# Nanobody replacements against a reductase C-terminal domain

The target is a reductase C-terminal domain-containing protein from a Gammaproteobacteria bacterium, possibly a single domain of it: MPWFWSDQFDLKLVIVGVSHGYDTVILRGAPASRSFSACYLRGGELIAIDTVNAPKDQMAARKLIAAHVRPSPDKLADPAIPLKDTF

The starting binder is a 126-residue nanobody: QVQLVESGGGLVQAGDSLRLSCAASGRTDSRYDMGWFRQALGKEREFVAVIIPIIGRTYYTDSVKGRFTISRDNAKNTVYLQMNSLKPEDTAVYYCARGRNPYIISHNNEDSYAYWGQGTQVTVSS

Backbone model:
Amino acid sequence: MPWFWSDQFDLKLVIVGVSHGYDTVILRGAPASRSFSACYLRGGELIAIDTVNAPKDQMAARKLIAAHVRPSPDKLADPAIPLKDTF
Amino acid sequence: QVQLVESGGGLVQAGDSLRLSCAASGRTDSRYDMGWFRQALGKEREFVAVIIPIIGRTYYTDSVKGRFTISRDNAKNTVYLQMNSLKPEDTAVYYCARGRNPYIISHNNEDSYAYWGQGTQVTVSS
Repeated sequence: MPWFWSDQFDLKLVIVGVSHGYDTVILRGAPASRSFSACYLRGGELIAIDTVNAPKDQMAARKLIAAHVRPSPDKLADPAIPLKDTF
Repeated sequence: QVQLVESGGGLVQAGDSLRLSCAASGRTDSRYDMGWFRQALGKEREFVAVIIPIIGRTYYTDSVKGRFTISRDNAKNTVYLQMNSLKPEDTAVYYCARGRNPYIISHNNEDSYAYWGQGTQVTVSS
């Protein structure tokens, strides 16, 4: 069964990792834009990402969380910088 | 540059209410987080409350939940802290602070705030 969306599904939330114990949240994009990511840090380590209509961030998320990366918060908060270039 | 000026502190009795104000001037921007911290004599400064406009949420330290309310009047560039049911342990200098980056949310980390007021004393007697 193919998975797809239409205009009726203008929000796609994909959660990667477990955000429990975070101390900082970095937003990539404004939530009002309906296209953003919320990056959860604990002690500087990226532990989870919630993506909302953010396919580039969604595709990168699993590898970065598995690699225990420590991204720059300022770079992470800039959605023009790909996730792979934030650490 | 942004300047923050707190007002509304004073001496009150336990059970009383006070409203603190934090007037912002200069290059104000309603997207930035605004927070309240407090420092009791001989203690480290601690987080009290924050309003985070970009996600539309407020957060409070546990000891003030249900008693304190943070609010904002964007037209006046002013943030308020309504403090009800005051206790002697609420005695402190209260500081207003503005976030460094509206997309970085670390409400109880002082390093996330770029601008600070001079503080206003709140004293709650028995």

The site centres on a target strand running from Asp23 to Leu27, with adjoining loops, neighbouring strands and a helical patch at Pro73 to Ala77. In the starting binder's CDR3 loop, Tyr103 and Ile105 form backbone hydrogen bonds with target Leu27 and Val25, while Ile54 in CDR2 rests on target Pro31. Numbering is sequential along each chain and follows no antibody scheme.

All structures and binding effects here are computed, not measured. Each trial modifies the incumbent, the best design so far, and is compared with it.

## Trial 1

Binder Ile54 lies against target Pro31, and binder Ser106 hydrogen-bonds to target Thr24. What do I54Q and S106R do together?

Prediction: The predicted effect is strongly positive, and this design becomes the incumbent. Gln54 contacts target Leu27 and Pro31, and Arg106 rests on target Thr24. The pose shifts: binder Arg57 gains a hydrogen bond to target Tyr40 and a salt bridge to Asp50, binder His107 bonds to the target's Tyr22 backbone, and binder Tyr103 leaves target Gly29 and Ala30. This repositioning may explain the gain, but neither replacement can be credited alone.

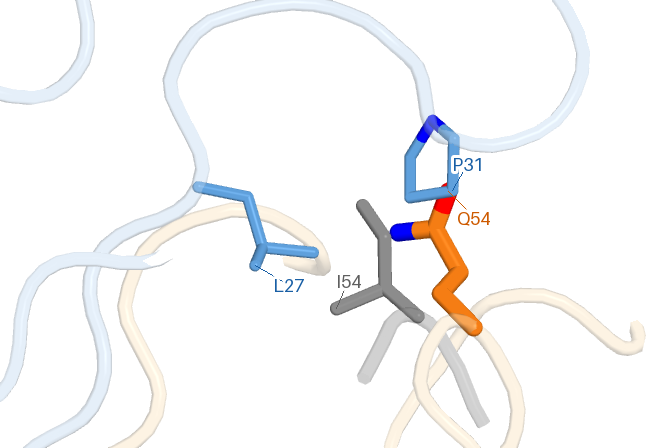
I54Q beside target Leu27 and Pro31, with the old binder laid onto the new pose, the old side chain gray, the new one orange and target residues blue. Here and below, any dashes link polar atoms that lie close in one sampled model; only those that persist from model to model count as bonds in the text.

## Trial 2

Binder Arg57 engages target Tyr40 and Asp50, while binder Ile105 pairs with the backbone of target Val25. How do R57T and I105R fare?

Prediction: The pair is predicted to be severely damaging, and no reliable pose emerges. A charged side chain at 105 may suit the nonpolar surroundings poorly, though the two effects cannot be separated here.

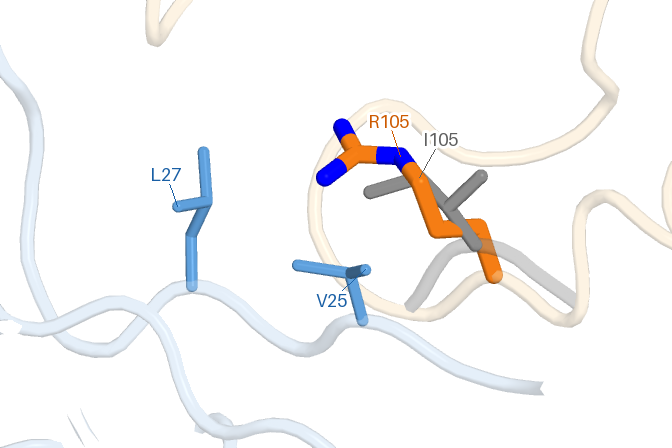
I105R beside target Val25 and Leu27.

## Trial 3

Binder His107 contacts target Tyr22 and Asp23 and hydrogen-bonds to the Tyr22 backbone. What follows from H107Y?

Prediction: It is predicted to be tolerated, with no clear gain, so the incumbent stays. Tyr107 makes the same contacts, suggesting that either ring can serve.

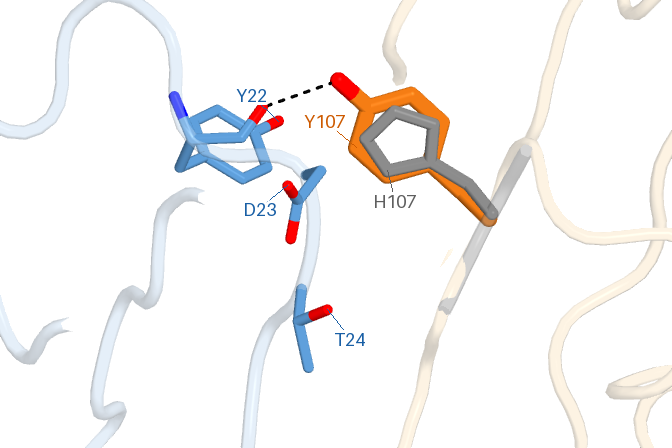
H107Y beside target Tyr22, Asp23 and Thr24.

## Trial 4

Binder Ile52 grazes target Tyr22 and Val25, and binder Ile55 sits against target Leu27 and Phe36. What happens with I52L and I55T?

Prediction: Predicted affinity decreases sharply. Leu52 settles on target Val25 and Thr55 keeps both partners, but binder His107 loses its hydrogen bond to target Tyr22. That loss could contribute, as could placing threonine's hydroxyl on a hydrophobic patch.

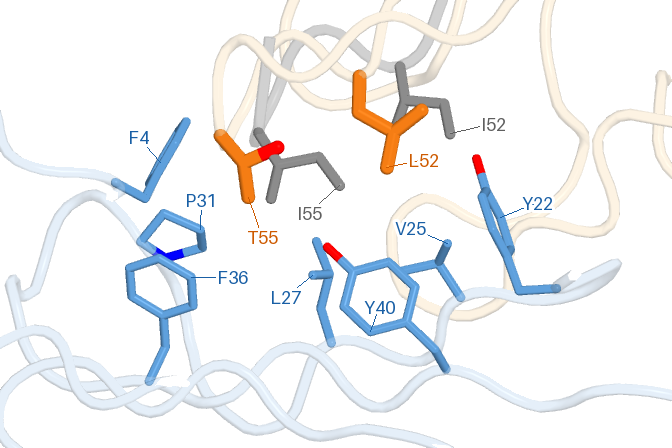
I52L and I55T among target residues including Tyr22, Val25, Leu27 and Phe36.

## Trial 5

Binder His107 bonds to the backbone of target Tyr22, while binder Asn108 has no consistent partner. What is the effect of H107P with N108R?

Prediction: The pair is predicted to be advantageous and is carried forward. Pro107 only brushes target Tyr22 and Asp23, and Arg108 takes over the hydrogen bond. Proline may stiffen the loop while arginine's reach preserves the link.

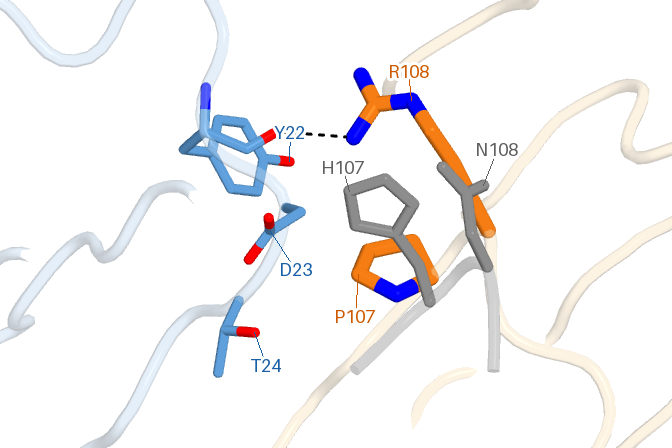
H107P and N108R beside target Tyr22, Asp23 and Thr24.

## Trial 6

Binder Ile105 pairs with the backbone of target Val25 and leans on Leu27. How does I105N compare?

Prediction: The predicted effect is strongly negative. Asn105 keeps the backbone bond but loses target Leu27, which suggests that this position needs hydrophobic packing as well as strand pairing.

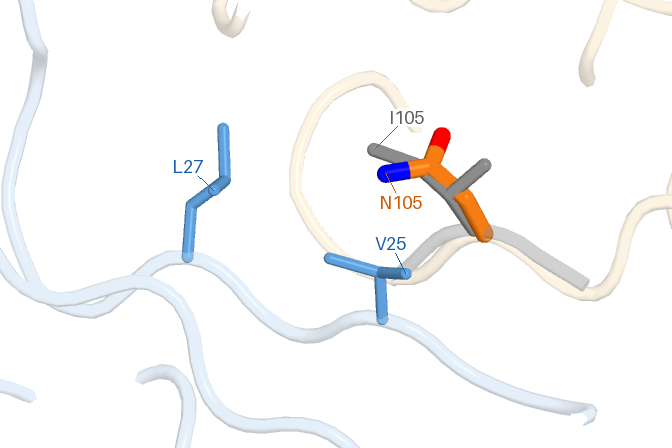
I105N beside target Val25 and Leu27.

## Trial 7

Binder Pro102 makes glancing contact with target Leu27. What does P102F change?

Prediction: Modelled affinity decreases greatly. Phe102 gains no contact, binder Ile55 loses target Leu27 and Phe36, and binder Tyr103 loses its packing against Leu27. Proline probably holds a loop shape that positions these other residues.

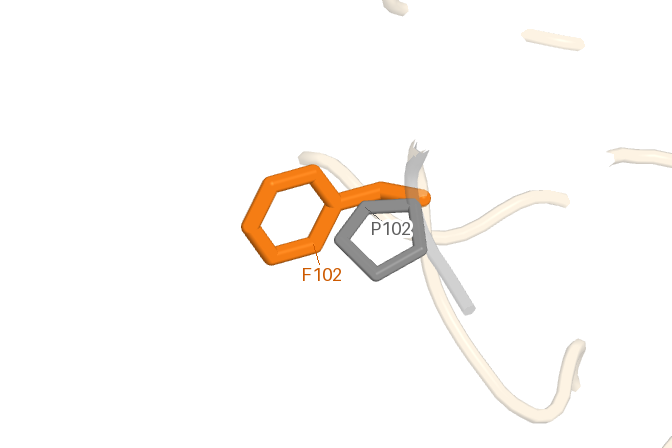
P102F, with no target residue near enough to draw.

## Trial 8

Binder Arg57 hydrogen-bonds to target Tyr40 and forms a salt bridge with Asp50. What comes of R57A?

Prediction: The predicted effect is about neutral, and the incumbent keeps Arg57. Ala57 has no lasting target contact. The lost polar bonds may have done little more than repay the cost of shedding water and ordering a flexible side chain.

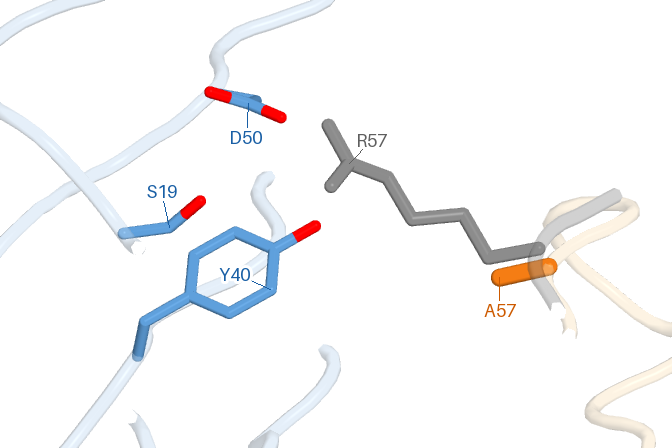
R57A beside target Ser19, Tyr40 and Asp50.

## Trial 9

Binder Ile104 fits against target Ile26 and Ala77, and binder Arg106 against target Thr24. How does the design respond to I104F and R106G?

Prediction: These replacements are predicted to be highly damaging, and the binder cannot be placed with confidence. Phenylalanine might crowd its site, or glycine might loosen the loop, but there are no dependable contacts to judge by.

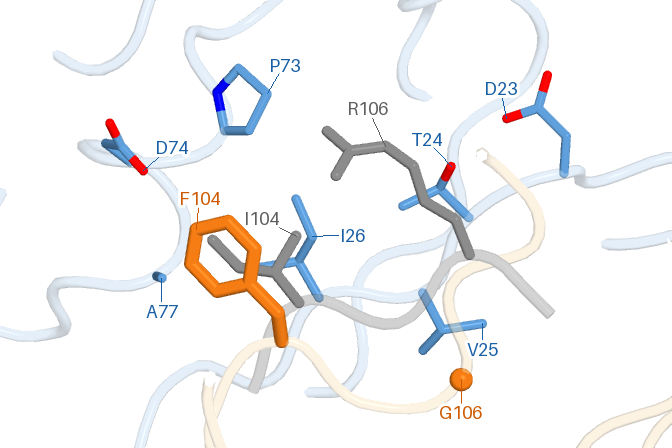
I104F and R106G among target residues including Thr24, Ile26 and Ala77.

## Trial 10

Binder Arg106 rests on target Thr24, while binder Pro107 skims target Tyr22 and Asp23. What do R106S and P107Q bring?

Prediction: A large decrease in affinity is predicted. Ser106 has no stable partner, and Gln107 just reaches target Asp23 and Val25. In a shifted pose, binder Arg100 gains a salt bridge to target Asp74, and binder Tyr103 meets target Gly29 and Ala30. However, binder Ile55 leaves target Leu27 and Phe36, and binder Arg57 loses its bond to target Tyr40. The CDR2 losses appear to outweigh the gains.

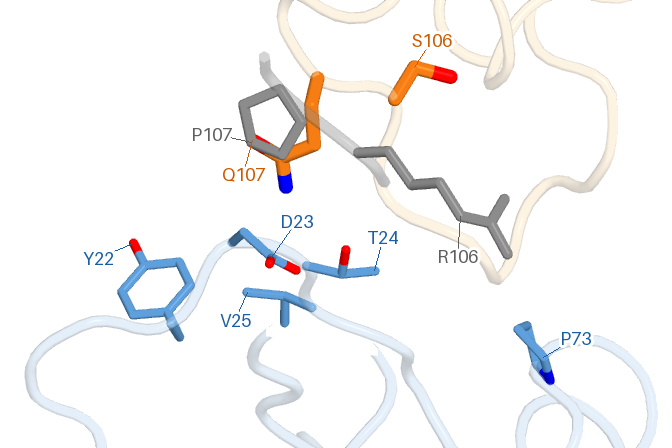
R106S and P107Q beside target Tyr22 to Val25 and Pro73.

## Trial 11

Binder Gln54 contacts target Leu27 and Pro31, and binder Arg106 contacts target Thr24. Where do Q54L and R106S lead?

Prediction: The predicted effect is negative. Ser106 touches and hydrogen-bonds to target Thr24, but Leu54 keeps only target Leu27. Binder Ile55 loses target Phe36, and binder Arg57 its bond to target Tyr40. Either replacement could be unsettling CDR2.

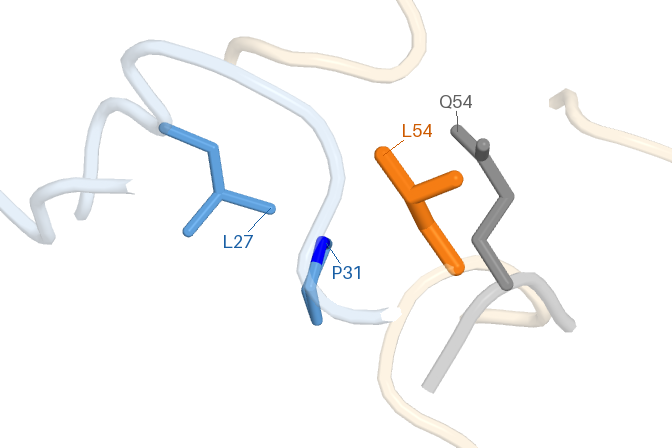
Q54L beside target Leu27 and Pro31, with the old binder laid onto the new pose.

## Trial 12

Binder Gln54 lies on target Leu27 and Pro31, while binder Arg108 bonds to the target's Tyr22 backbone. What results from Q54E and R108V?

Prediction: Predicted affinity decreases. Glu54 retains both contacts, whereas Val108 makes no steady one. The missing hydrogen bond and the new charge beside nonpolar residues are both plausible causes.

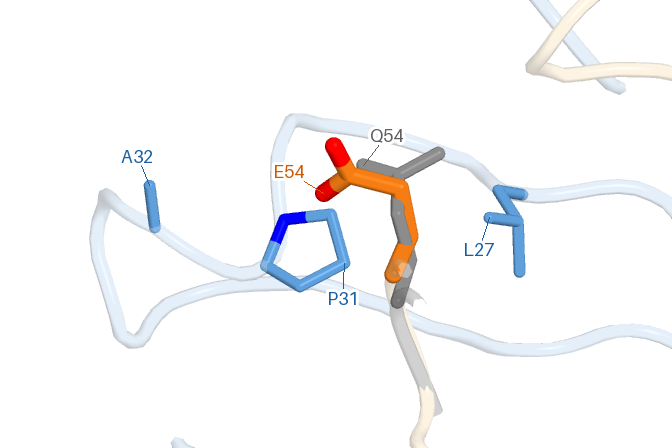
Q54E beside target Leu27, Pro31 and Ala32.

## Trial 13

Binder Arg106 lies against target Thr24. What does R106G do by itself?

Prediction: It is predicted to be very damaging. Gly106 merely grazes target Asp23, and the pose moves. Binder Gln54 loses target Leu27 and Pro31, and binder Ile55 trades Leu27 for target Phe4. Binder Tyr59 and Arg100 pick up target Trp3 and Asp74, respectively. Arginine may help set the binder's orientation, through its packing or a backbone less flexible than glycine's.

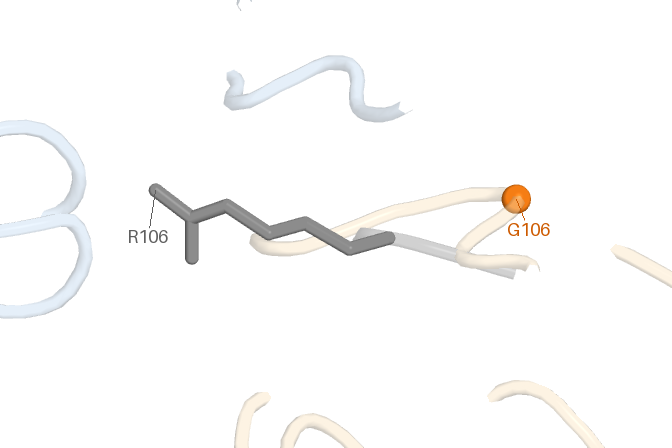
R106G, with the old binder laid onto the new pose and no target residue near enough to draw.

## Trial 14

Binder Tyr59 lightly touches target Tyr22, and binder Ile105 engages target Val25 and Leu27. How do Y59W and I105T perform?

Prediction: The computed effect is strongly negative. Trp59 gains packing against target Tyr22, and Thr105 keeps the backbone bond but loses target Leu27. Binder Ile55 also leaves target Phe36. The new aromatic contact seems not to make up for these hydrophobic losses.

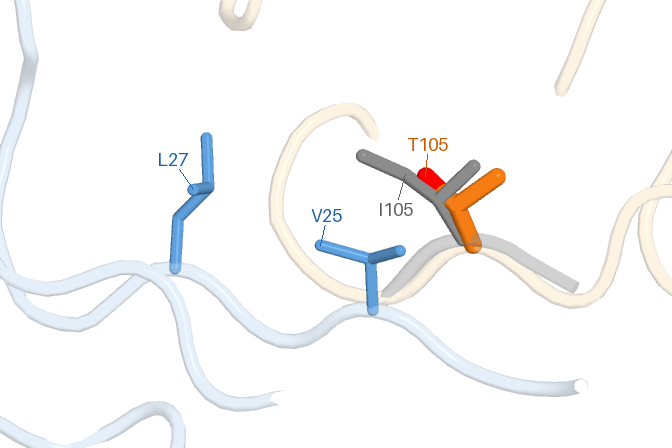
I105T beside target Val25 and Leu27.

## Trial 15

Binder Tyr59 has only marginal contact with target Tyr22. What happens with Y59N?

Prediction: Predicted affinity increases, and Asn59 joins the incumbent. It hydrogen-bonds to target Tyr22, and binder Arg57 gains a hydrogen bond to target Ser19. A compact amide probably fits this polar edge better than a large ring.

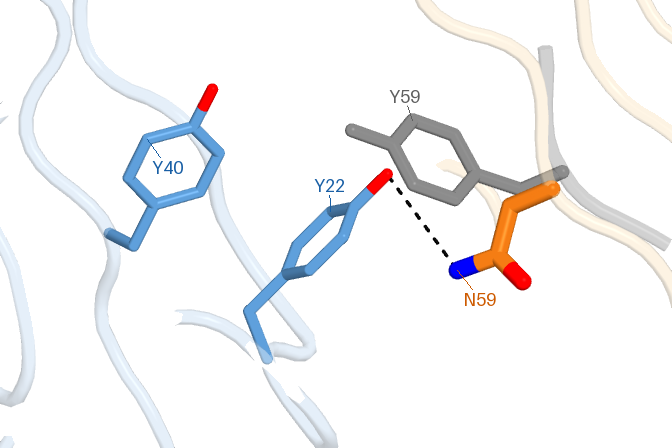
Y59N beside target Tyr22 and Tyr40.

## Trial 16

Binder Tyr103 lies against target Leu27 and pairs with its backbone, while binder Pro107 brushes target Tyr22 and Asp23. What follows from Y103R and P107N?

Prediction: The combination is predicted to be severely damaging and yields no trustworthy pose. Losing the ring's packing or proline's rigidity could be responsible, though no contacts are available to confirm either.

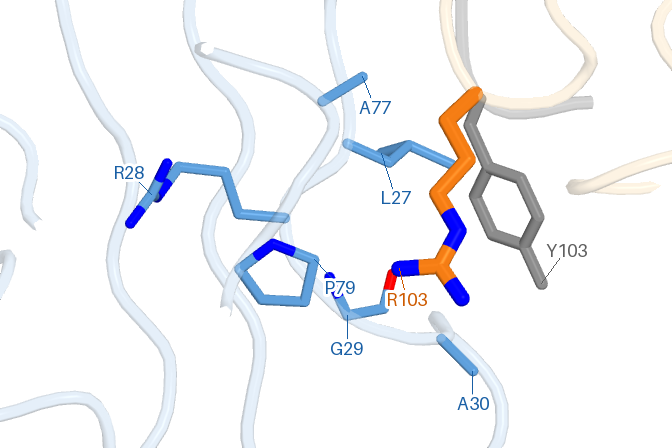
Y103R among target residues including Leu27, Arg28, Gly29 and Ala30.

## Trial 17

Binder Ile104 contacts target Ile26 and Ala77, and binder Ile105 contacts target Val25 and Leu27. What is the effect of I104W with I105L?

Prediction: Modelled affinity decreases steeply. Trp104 keeps target Ile26 but exchanges Ala77 for Pro73 and Asp74. Leu105 retains the backbone bond and loses target Leu27. Binder Tyr103 and Pro107 gain packing on target Ala30 and Tyr22, respectively, while binder Arg57 loses its bond to target Ser19. Both replacements are hydrophobic, so shape probably matters too.

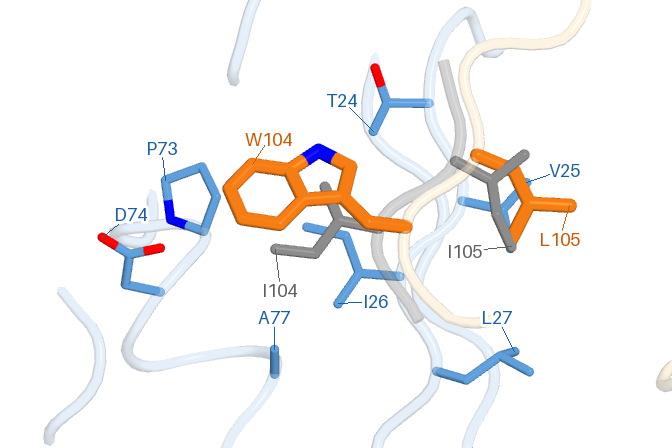
I104W and I105L among target residues including Ile26, Leu27, Pro73, Asp74 and Ala77.

## Trial 18

Binder Pro102 skims target Leu27, while binder Ile105 leans on it and bonds to target Val25. How do P102V and I105T fare?

Prediction: A large negative effect is predicted. Val102 still just reaches target Leu27, and Thr105 keeps only its backbone bond. Binder Ile104 gains target Pro73, but binder Ile55 moves from target Leu27 and Phe36 to Tyr40. Reduced packing around Leu27 is a likely cause.

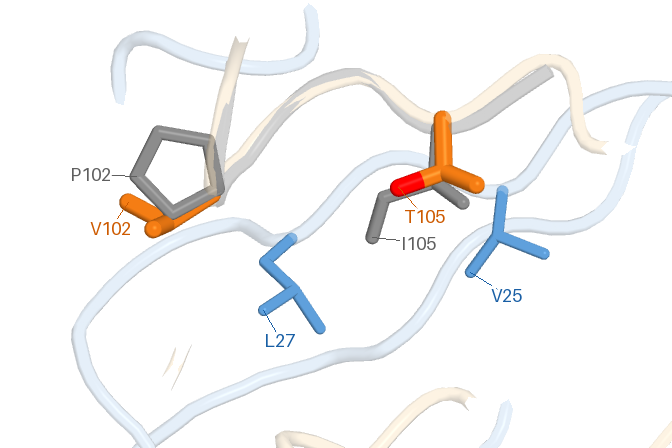
P102V and I105T beside target Val25 and Leu27.

## What does this target want from a binder?

The best design comes from trial 15 and carries I54Q, Y59N, S106R, H107P and N108R. Its modelled interface is confident, and it is predicted to bind far better than the starting nanobody.

Its sequence is: QVQLVESGGGLVQAGDSLRLSCAASGRTDSRYDMGWFRQALGKEREFVAVIIPQIGRTNYTDSVKGRFTISRDNAKNTVYLQMNSLKPEDTAVYYCARGRNPYIIRPRNEDSYAYWGQGTQVTVSS

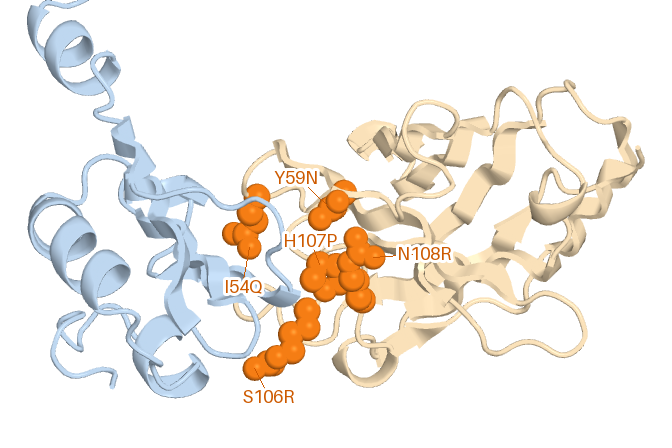
The final complex, with the target pale blue, the binder pale orange and side chains that differ from the start as orange spheres.

The predictions favor a CDR3 that pairs with the target strand through the backbones of binder Tyr103 and Ile105. Those residues join binder Gln54 and Ile55 around target Leu27, and binder Ile104 covers target Ile26 and Ala77. Isoleucine at 105 has direct support from a single replacement, whereas the preferences at 54, 55, 103 and 104 rest on paired ones.

Around this core, the predictions favor binder Pro102 and Arg106, probably for loop shape and orientation. Near target Tyr22, they favor a small hydrogen-bonding side chain at binder position 59, along with binder Pro107 and Arg108 as a pair. Binder Arg57 appears dispensable despite its polar bonds, at least before Asn59 is present.

In the binder, the changes to avoid are polar side chains at 105, a bulky ring at 102 and glycine at 106. Large aromatics at 104 are also suspect, though they appear only in pairs. New peripheral contacts are not predicted to compensate for lost packing on target Leu27 and Phe36.